# Shaping a nanobody interface against a Paenibacillus antirepressor

The starting design is a nanobody that sits across helices and a strand of its target, an antirepressor C-terminal domain-containing protein from Paenibacillus. All structures and binding effects described here come from computation, and none is an experimental observation.

Target sequence: MIDIEQVRERKKLRLDILAELYQLWFGGESSSLVGTKRDIYQERNTERHLAFHYLFGMKFIHIKPKDGEGMDEILSISITAEGIEFLESNLDNE

Starting nanobody: QVQLQESGGGLVQAGGSLRLSCAASGTSVSKNLMGWYRQAPGKEREFVATIDRLGGTNYADSVKGRFTISRDNAKNTVYLQMNSLKPEDTAVYYCAVLLNDDDGKRYWGQGTQVTVSS

Computed backbone of the complex, before any changes:
């Protein structure tokens, strides 16, 4: 049985992540979120990891290596044009 | 100029608790990836916990369920609540910041000693 409340929470998390990346893209000191590989790929079963995996698969985010190795490798994560359009469409229509 | 100052370390018996604090200056804990790392004698520095600007947390398997990272944006301070401490948690604990900017620089505190006795 699909849990409808869990589906809603997953959708909310994806949109919250995109909103933060949107705000970085249009207004910050950097157009990207800077983090480590561990923060993106560790704990494969966490809702946050699954959300990033979904956004990457949909091409809503771009992930670029910056520096370092292993799980401490520094990554730059930015919203794509597809992600921007998706976020803005969800704000306008529901 | 970015500076990180740890405090709260000490000697504690196994099963006990400590709370580490990391006061930041020159940058905001709310805008960057903040973390705790530790280094035991003769070993490499290892990841313990992080909290990102979205509030997401990540923990090493060895501390998951026992340690909690948090922050207080008004005090510009990051915390590590360490519960159910074990002798293998003995190490110098370092606060770290990874700046969310084009350079992506990482800065470290001086470290605070945590010693867990049997």
């Amino acid at each position: 049985m699909i849990d409808i409340e869990q589906v809603r929470e997953r959708k909310k998390l994806r949109l919250d992540i995109l909103a933060e990346l949107y705000q970085l893209w249009f207004g910050g000191e950097s157009s990207s979120l800077v983090g480590t590989k561990r923060d993106i790929y560790q704990e494969r079963n966490t809702e946050r990891h699954l959300a990033f995996h979904y956004l990457f698969g949909m091409k809503f985010i771009h992930i670029k290596p910056k520096d370092g190795e292993g799980m401490d490798e520094i990554l730059s994560i930015s919203i794509t044009a597809e992600g921007i359009e998706f976020l803005e469409s969800n704000l306008d229509n529901e | 100029q970015v500076q990180l100052q740890e405090s709260g370390g000490g000697l504690v018996q196994a099963g006990g608790s400590l709370r580490l604090s990391c006061a930041a200056s020159g940058t905001s804990v709310s805008k960057n990836l903040m973390g705790w790392y530790r280094q035991a004698p003769g070993k490499e520095r290892e990841f313990v916990a992080t909290i990102d600007r979205l509030g997401g947390t990540n923990y090493a398997d060895s501390v998951k369920g026992r340690f909690t990272i948090s922050r207080d944006n008004a005090k510009n301070t990051v915390y590590l609540q360490m519960n159910s401490l074990k002798p293998e948690d003995t190490a110098v604990y370092y606060c770290a910041v990874l700046l969310n900017d084009d350079d992506g620089k990482r800065y470290w505190g001086q470290g605070t000693q945590v010693t867990v006795s049997s």

The binder's CDR2 faces a charged helical surface that includes target Glu20, Arg38, Asp39 and Arg48, with support from CDR1 and the framework. CDR3 lies against the target strand around Val34.

Numbering is sequential along each chain and follows no antibody scheme. Every swap is in the binder, and each mutant is compared with the reference, the best design up to that point.

## CDR2 and the charged helices

What does Asp52→Glu/Tyr59→Glu do? In CDR2, Asp52 forms a salt bridge with target Arg48, while Tyr59 has no steady partner.

Result: Computed binding goes down, and the mutant cannot be placed reliably on the target. Glutamate keeps the charge at 52, but its extra length may misalign the bridge. The swap at 59 could also be responsible.

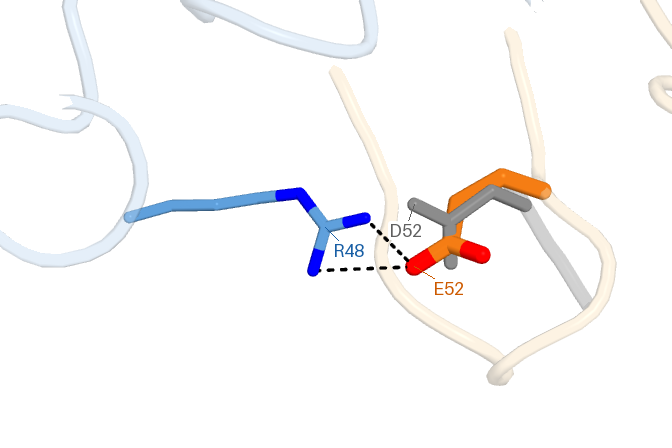
Asp52→Glu beside target Arg48, with the old side chain gray, the new one orange and the target's residues blue. Only one of the repeated predictions is pictured each time, with dashes for its possible hydrogen bonds; the description keeps to bonds found in a majority of the models.

How does Leu33→Phe/Arg53→Glu fare? Binder Leu33, in CDR1, rests against target Asp39. Arg53, in CDR2, pairs with target Glu20 and leans on the target's own Leu33.

Result: The predicted loss is large, and no convincing binding mode emerges. Glu53 would probably repel target Glu20, though the bulkier ring in CDR1 may contribute too.

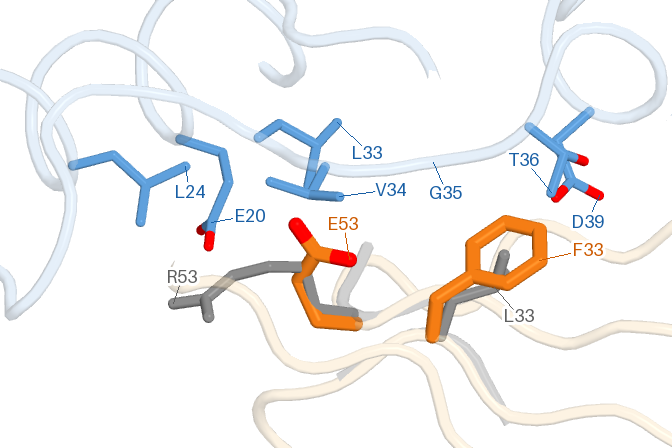
Leu33→Phe/Arg53→Glu overlaid on the reference pose, near target Glu20, Leu24, Leu33 and Asp39.

What about Asp52→Val alone, which replaces the partner of target Arg48 with a branched hydrocarbon?

Result: This is predicted to be strongly deleterious, leaving the binder's position uncertain. Valine cannot pair with arginine, which suggests that the carboxylate at 52 is an important anchor.

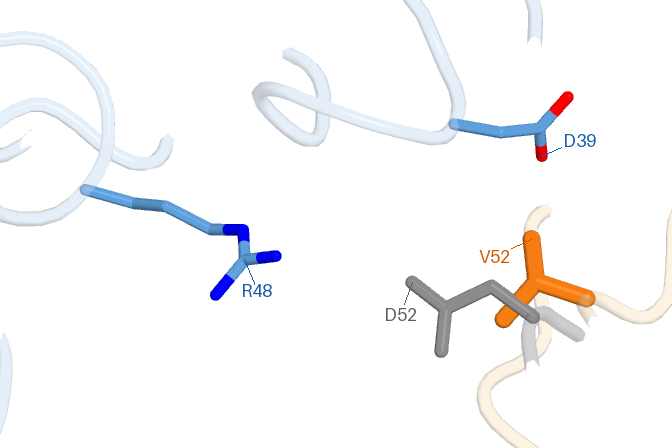
Asp52→Val with target Asp39 and Arg48.

## CDR3 and the target strands

What follows from Asp101→Thr/Arg106→Tyr? Both CDR3 residues make only glancing contact, Asp101 with target Ser30 and Val34, and Arg106 with target Thr36 and Asp72.

Result: The modelled interface improves, and this mutant becomes the reference. Thr101 brushes the same residues as before, Tyr106 grazes target Thr36 and Ile74, and binder Asp102 gains a hydrogen bond to target Ser30. The loop may settle more comfortably, but neither swap can be credited alone.

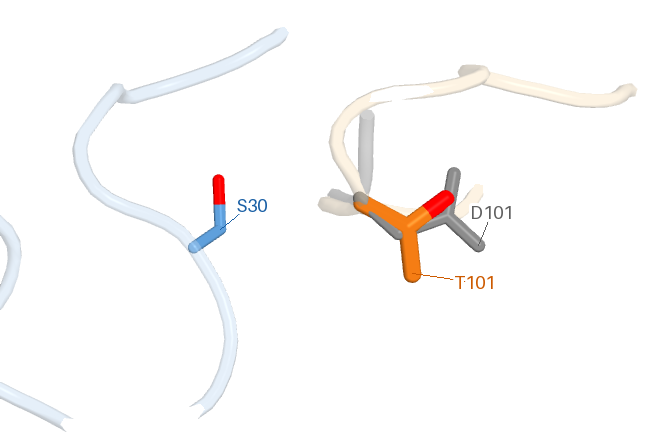
Asp101→Thr beside target Ser30.

How does CDR3 respond to Leu99→Tyr/Asn100→Tyr? Leu99 just reaches target Val34. Asn100 hydrogen-bonds to the backbone of target Ser32 and Val34 and lies against target Leu33 and Val34.

Result: The mutant is expected to be a much weaker binder and has no dependable placement. Asparagine's compact amide can both donate and accept hydrogen bonds along a backbone, a fit that tyrosine probably cannot reproduce. The ring at 99 may add crowding.

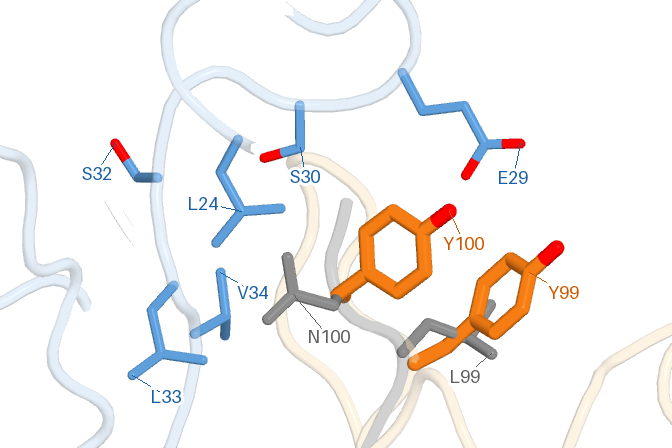
Leu99→Tyr/Asn100→Tyr overlaid on the reference pose, near target Ser30, Ser32, Leu33 and Val34.

What happens with Asn100→Arg/Tyr106→Phe? Asn100 bonds to the target backbone, while Tyr106 lightly touches target Thr36 and Ile74.

Result: Computed binding goes down sharply, with no well-defined complex. Arginine offers hydrogen bonds but is probably too long for this site. Removing the hydroxyl at 106 looks milder, although its effect is not isolated.

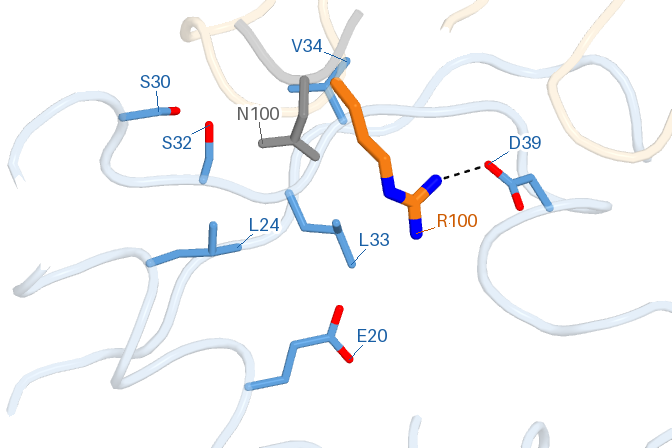
Asn100→Arg with target Glu20, Ser32, Leu33 and Val34.

And Asn100→Leu/Thr101→Ser? These swaps replace the backbone-binding amide and trim a residue that skims target Ser30 and Val34.

Result: There is a large predicted loss, and the docking is unresolved. Leucine is close to asparagine in size, but its side chain cannot hydrogen-bond. All three replacements of Asn100 point toward a need for a short polar group, though each comes with a second swap.

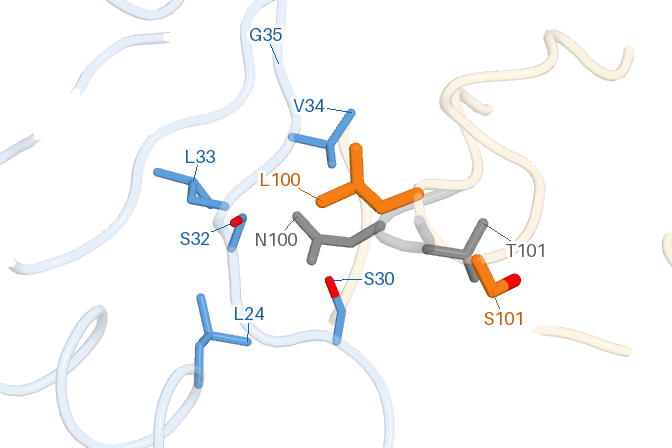
Asn100→Leu/Thr101→Ser overlaid on the reference pose, near target Ser30, Ser32, Leu33 and Val34.

What is the effect of Thr50→Ala/Asp102→Tyr? Thr50, in CDR2, sits against target Asp39 and hydrogen-bonds to it. Asp102, in CDR3, bonds to target Ser30 and, through its backbone, to target Lys66.

Result: The modelled interface deteriorates greatly, and no trustworthy arrangement remains. Alanine lacks the hydroxyl and tyrosine replaces a small acid with a large ring, so lost hydrogen bonds at either site could explain it.

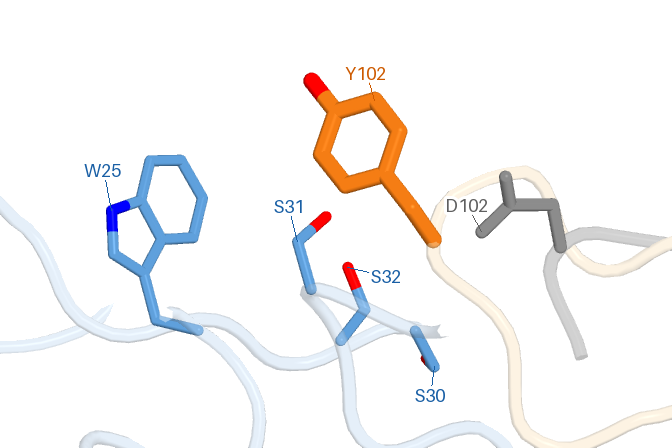
Asp102→Tyr with target Trp25, Ser30, Ser31 and Ser32.

What does Tyr106→Ile do on its own? The tyrosine has only marginal contact with target Thr36 and Ile74.

Result: The swap is predicted to be deleterious. Ile106 does nestle against target Ile74, but binder Asp52 loses its salt bridge to target Arg48. Closer local packing may come at the price of shifting CDR2.

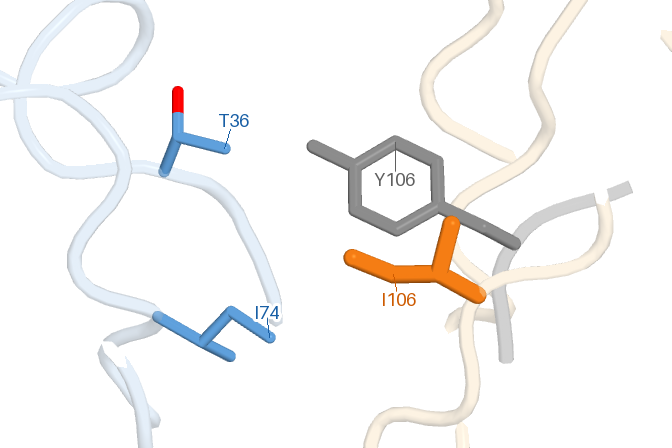
Tyr106→Ile with target Thr36 and Ile74.

What if the swaps are Leu98→Phe/Tyr106→Ile? In CDR3, Leu98 fits against target Val34, Gly35 and Ile74, while Tyr106 grazes target Thr36 and Ile74.

Result: A much weaker binder is expected, with no clear bound orientation. The drop exceeds that for Ile106 alone, suggesting that phenylalanine fits this strand surface poorly, at least in this combination.

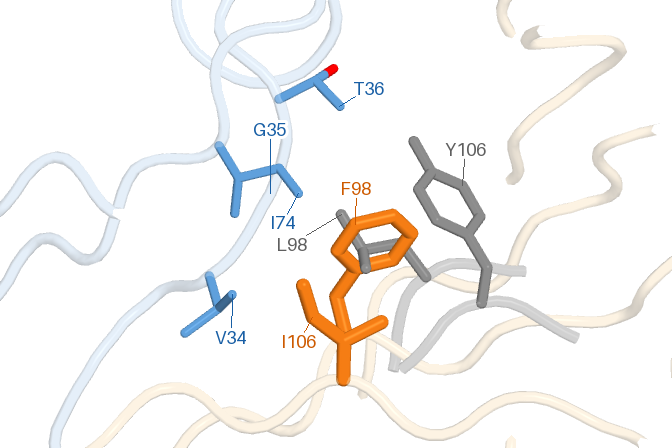
Leu98→Phe/Tyr106→Ile with target Val34, Gly35, Thr36 and Ile74.

## Around the three binding loops

How does Arg53→Ile/Asn58→Asp affect CDR2? Arg53 bridges to target Glu20 and lies along target Leu24 and Leu33. Asn58 rests on target Arg38 and hydrogen-bonds to its backbone.

Result: Computed binding falls steeply, and the complex is poorly determined. Isoleucine offers hydrocarbon but no charge for target Glu20, and aspartate lacks asparagine's hydrogen-bond donor. Either loss could matter.

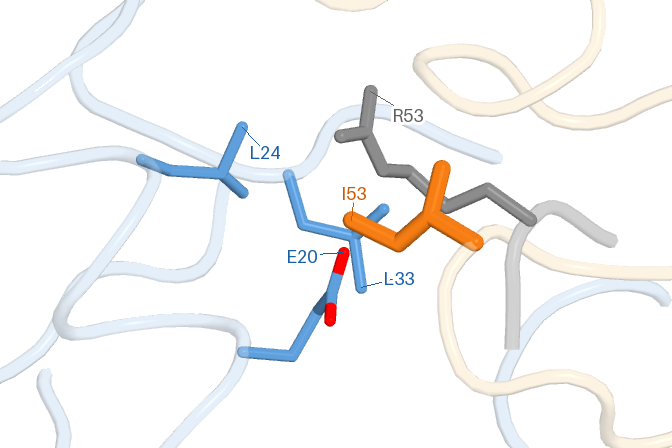
Arg53→Ile with target Glu20, Leu24 and Leu33.

What comes of Thr57→Ile? This CDR2 threonine hydrogen-bonds through its backbone to target Gln42.

Result: The swap is predicted to be beneficial and joins the reference. Ile57 has no persistent target contact, but binder Leu54 now meets target Phe52. The benefit may be indirect, through a small adjustment of the loop.

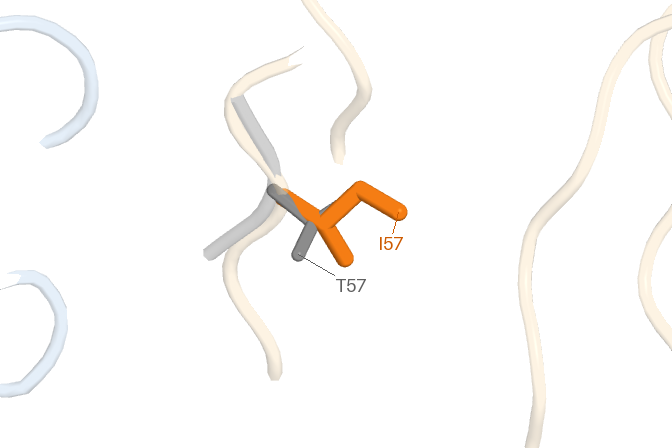
Thr57→Ile, with no target residue near enough to be drawn.

What does Asp102→Pro do in CDR3? The aspartate bonds to target Ser30, and its backbone to target Lys66.

Result: The modelled interface deteriorates. Pro102 keeps the backbone bond but loses the one to target Ser30. That missing interaction is a likely cause, although proline's rigidity may also play a part.

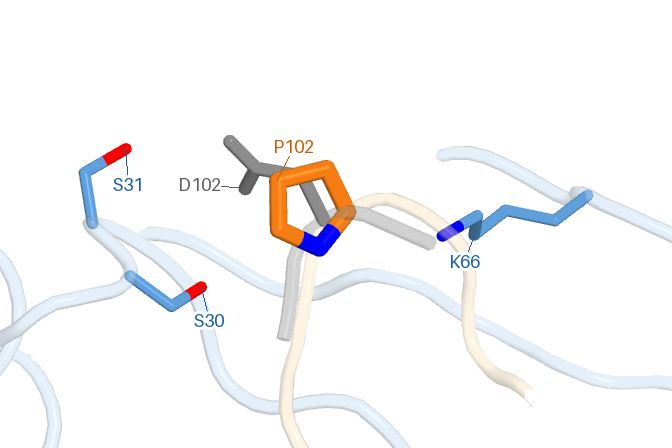
Asp102→Pro with target Ser30, Ser31 and Lys66.

How does Ser28→Ile/Asn58→Gln compare? Ser28, in CDR1, has no regular partner. In the current reference, Asn58 lies against target Arg38 and Gln42 and hydrogen-bonds to target Asp39.

Result: This is a predicted gain, and both swaps enter the reference. Ile28 still makes no steady contact. Gln58 keeps the packing without the hydrogen bond, and binder framework Lys64 gains a salt bridge to target Glu43. That bridge may account for the gain, but the contacts do not reveal which swap brings it about.

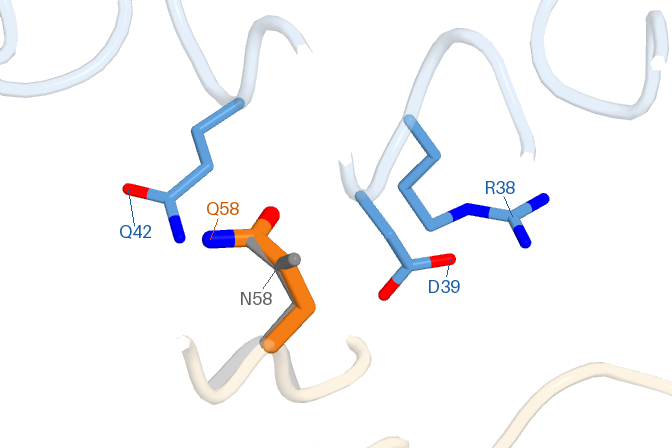
Asn58→Gln with target Arg38, Asp39 and Gln42.

What about Thr101→Leu? This CDR3 threonine only brushes target Glu29, Ser30 and Val34.

Result: The swap is predicted to be highly deleterious, and the binder finds no reliable position. Such light contacts do not explain so large an effect. Leucine might disturb the loop between binder Asn100 and Asp102.

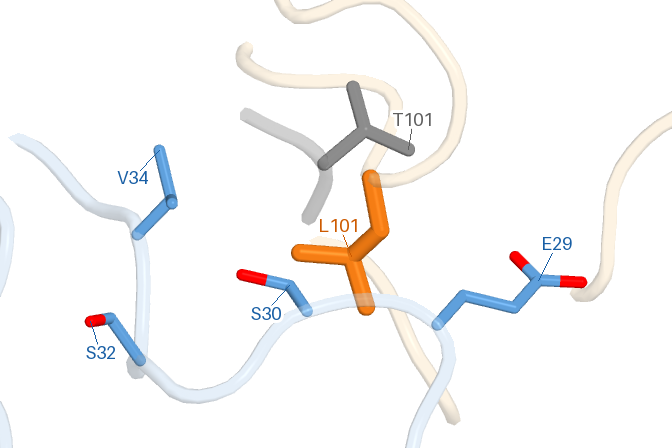
Thr101→Leu overlaid on the reference pose, near target Glu29, Ser30, Ser32 and Val34.

What happens with Thr50→Arg? The CDR2 threonine touches target Asp39 and hydrogen-bonds to it.

Result: Computed binding goes far down, with no credible docked structure. Although arginine complements aspartate in charge, it probably cannot fit where a small hydroxyl-bearing residue already reaches.

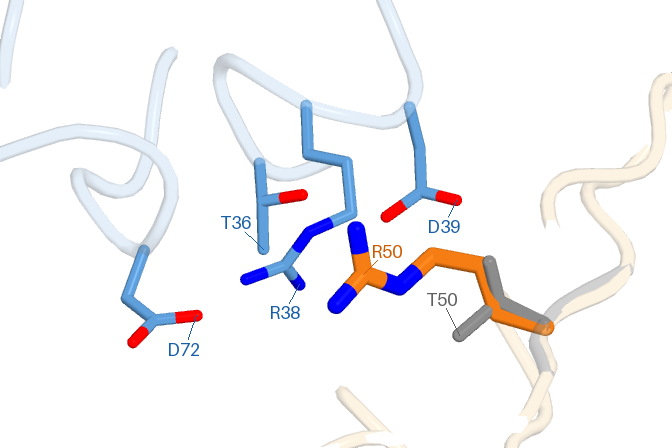
Thr50→Arg overlaid on the reference pose, near target Thr36, Arg38, Asp39 and Asp72.

What does Leu33→Gly/Leu54→Phe do? Binder Leu33, in CDR1, contacts target Asp39. Leu54, in CDR2, sits among target Glu20, Leu33, Arg48 and Phe52.

Result: The predicted loss is large, and the bound geometry is uncertain. Glycine removes a packing side chain and may loosen CDR1, while phenylalanine may overfill the space at 54. Their effects cannot be separated.

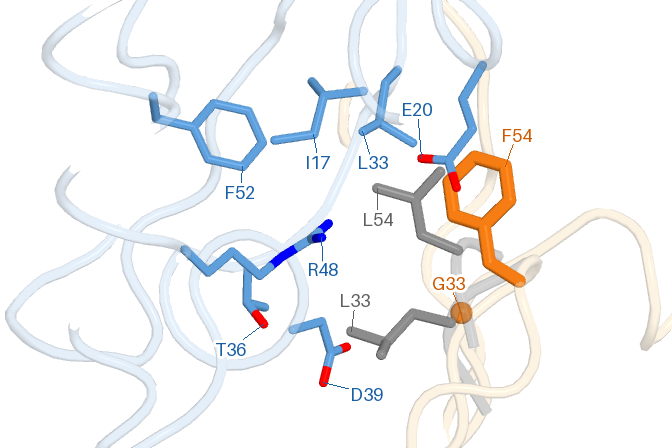
Leu33→Gly/Leu54→Phe with target Glu20, Leu33, Asp39, Arg48 and Phe52.

## The whole interface

The best design carries Ser28→Ile/Thr57→Ile/Asn58→Gln/Asp101→Thr/Arg106→Tyr. It is expected to be a much stronger binder than the start, and its interface is predicted with moderate confidence.

Final nanobody: QVQLQESGGGLVQAGGSLRLSCAASGTIVSKNLMGWYRQAPGKEREFVATIDRLGGIQYADSVKGRFTISRDNAKNTVYLQMNSLKPEDTAVYYCAVLLNTDDGKYYWGQGTQVTVSS

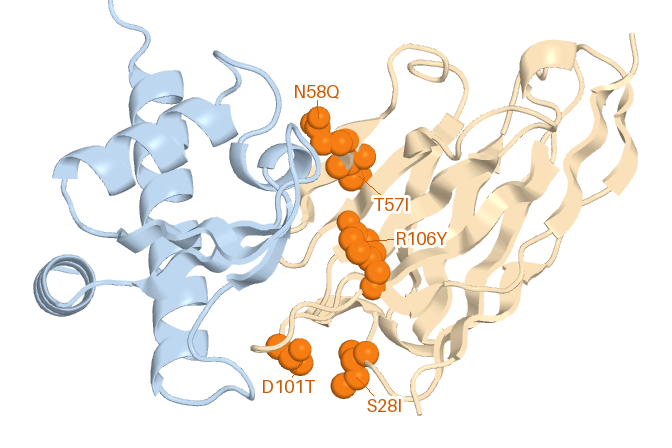
The final complex, with the target pale blue, the binder pale orange and side chains that differ from the start as orange spheres.

Against the target's helices, the predictions favor matched charge and size: a short acid at binder position 52 for target Arg48, arginine at 53 for target Glu20, and a small hydroxyl side chain at 50 for target Asp39. Binder Leu33, Phe47, Leu54 and Gln58 supply packing, and binder Lys64 adds a salt bridge.

Along the target strand and its adjoining loop, they favor leucine at binder position 98, a compact amide at 100 for the target backbone, threonine over leucine at 101, and aspartate at 102 for target Ser30. Tyrosine is preferred to isoleucine at 106. The evidence for binder positions 33, 53, 54, 58, 98 and 100 comes only from paired swaps and is less certain.

The predictions argue against removing the salt bridges, enlarging closely fitted side chains, or replacing the polar groups at 50, 100 and 102 with hydrophobic ones. They favor keeping this core intact and varying its neighbors, judging each swap by its effect on the whole interface.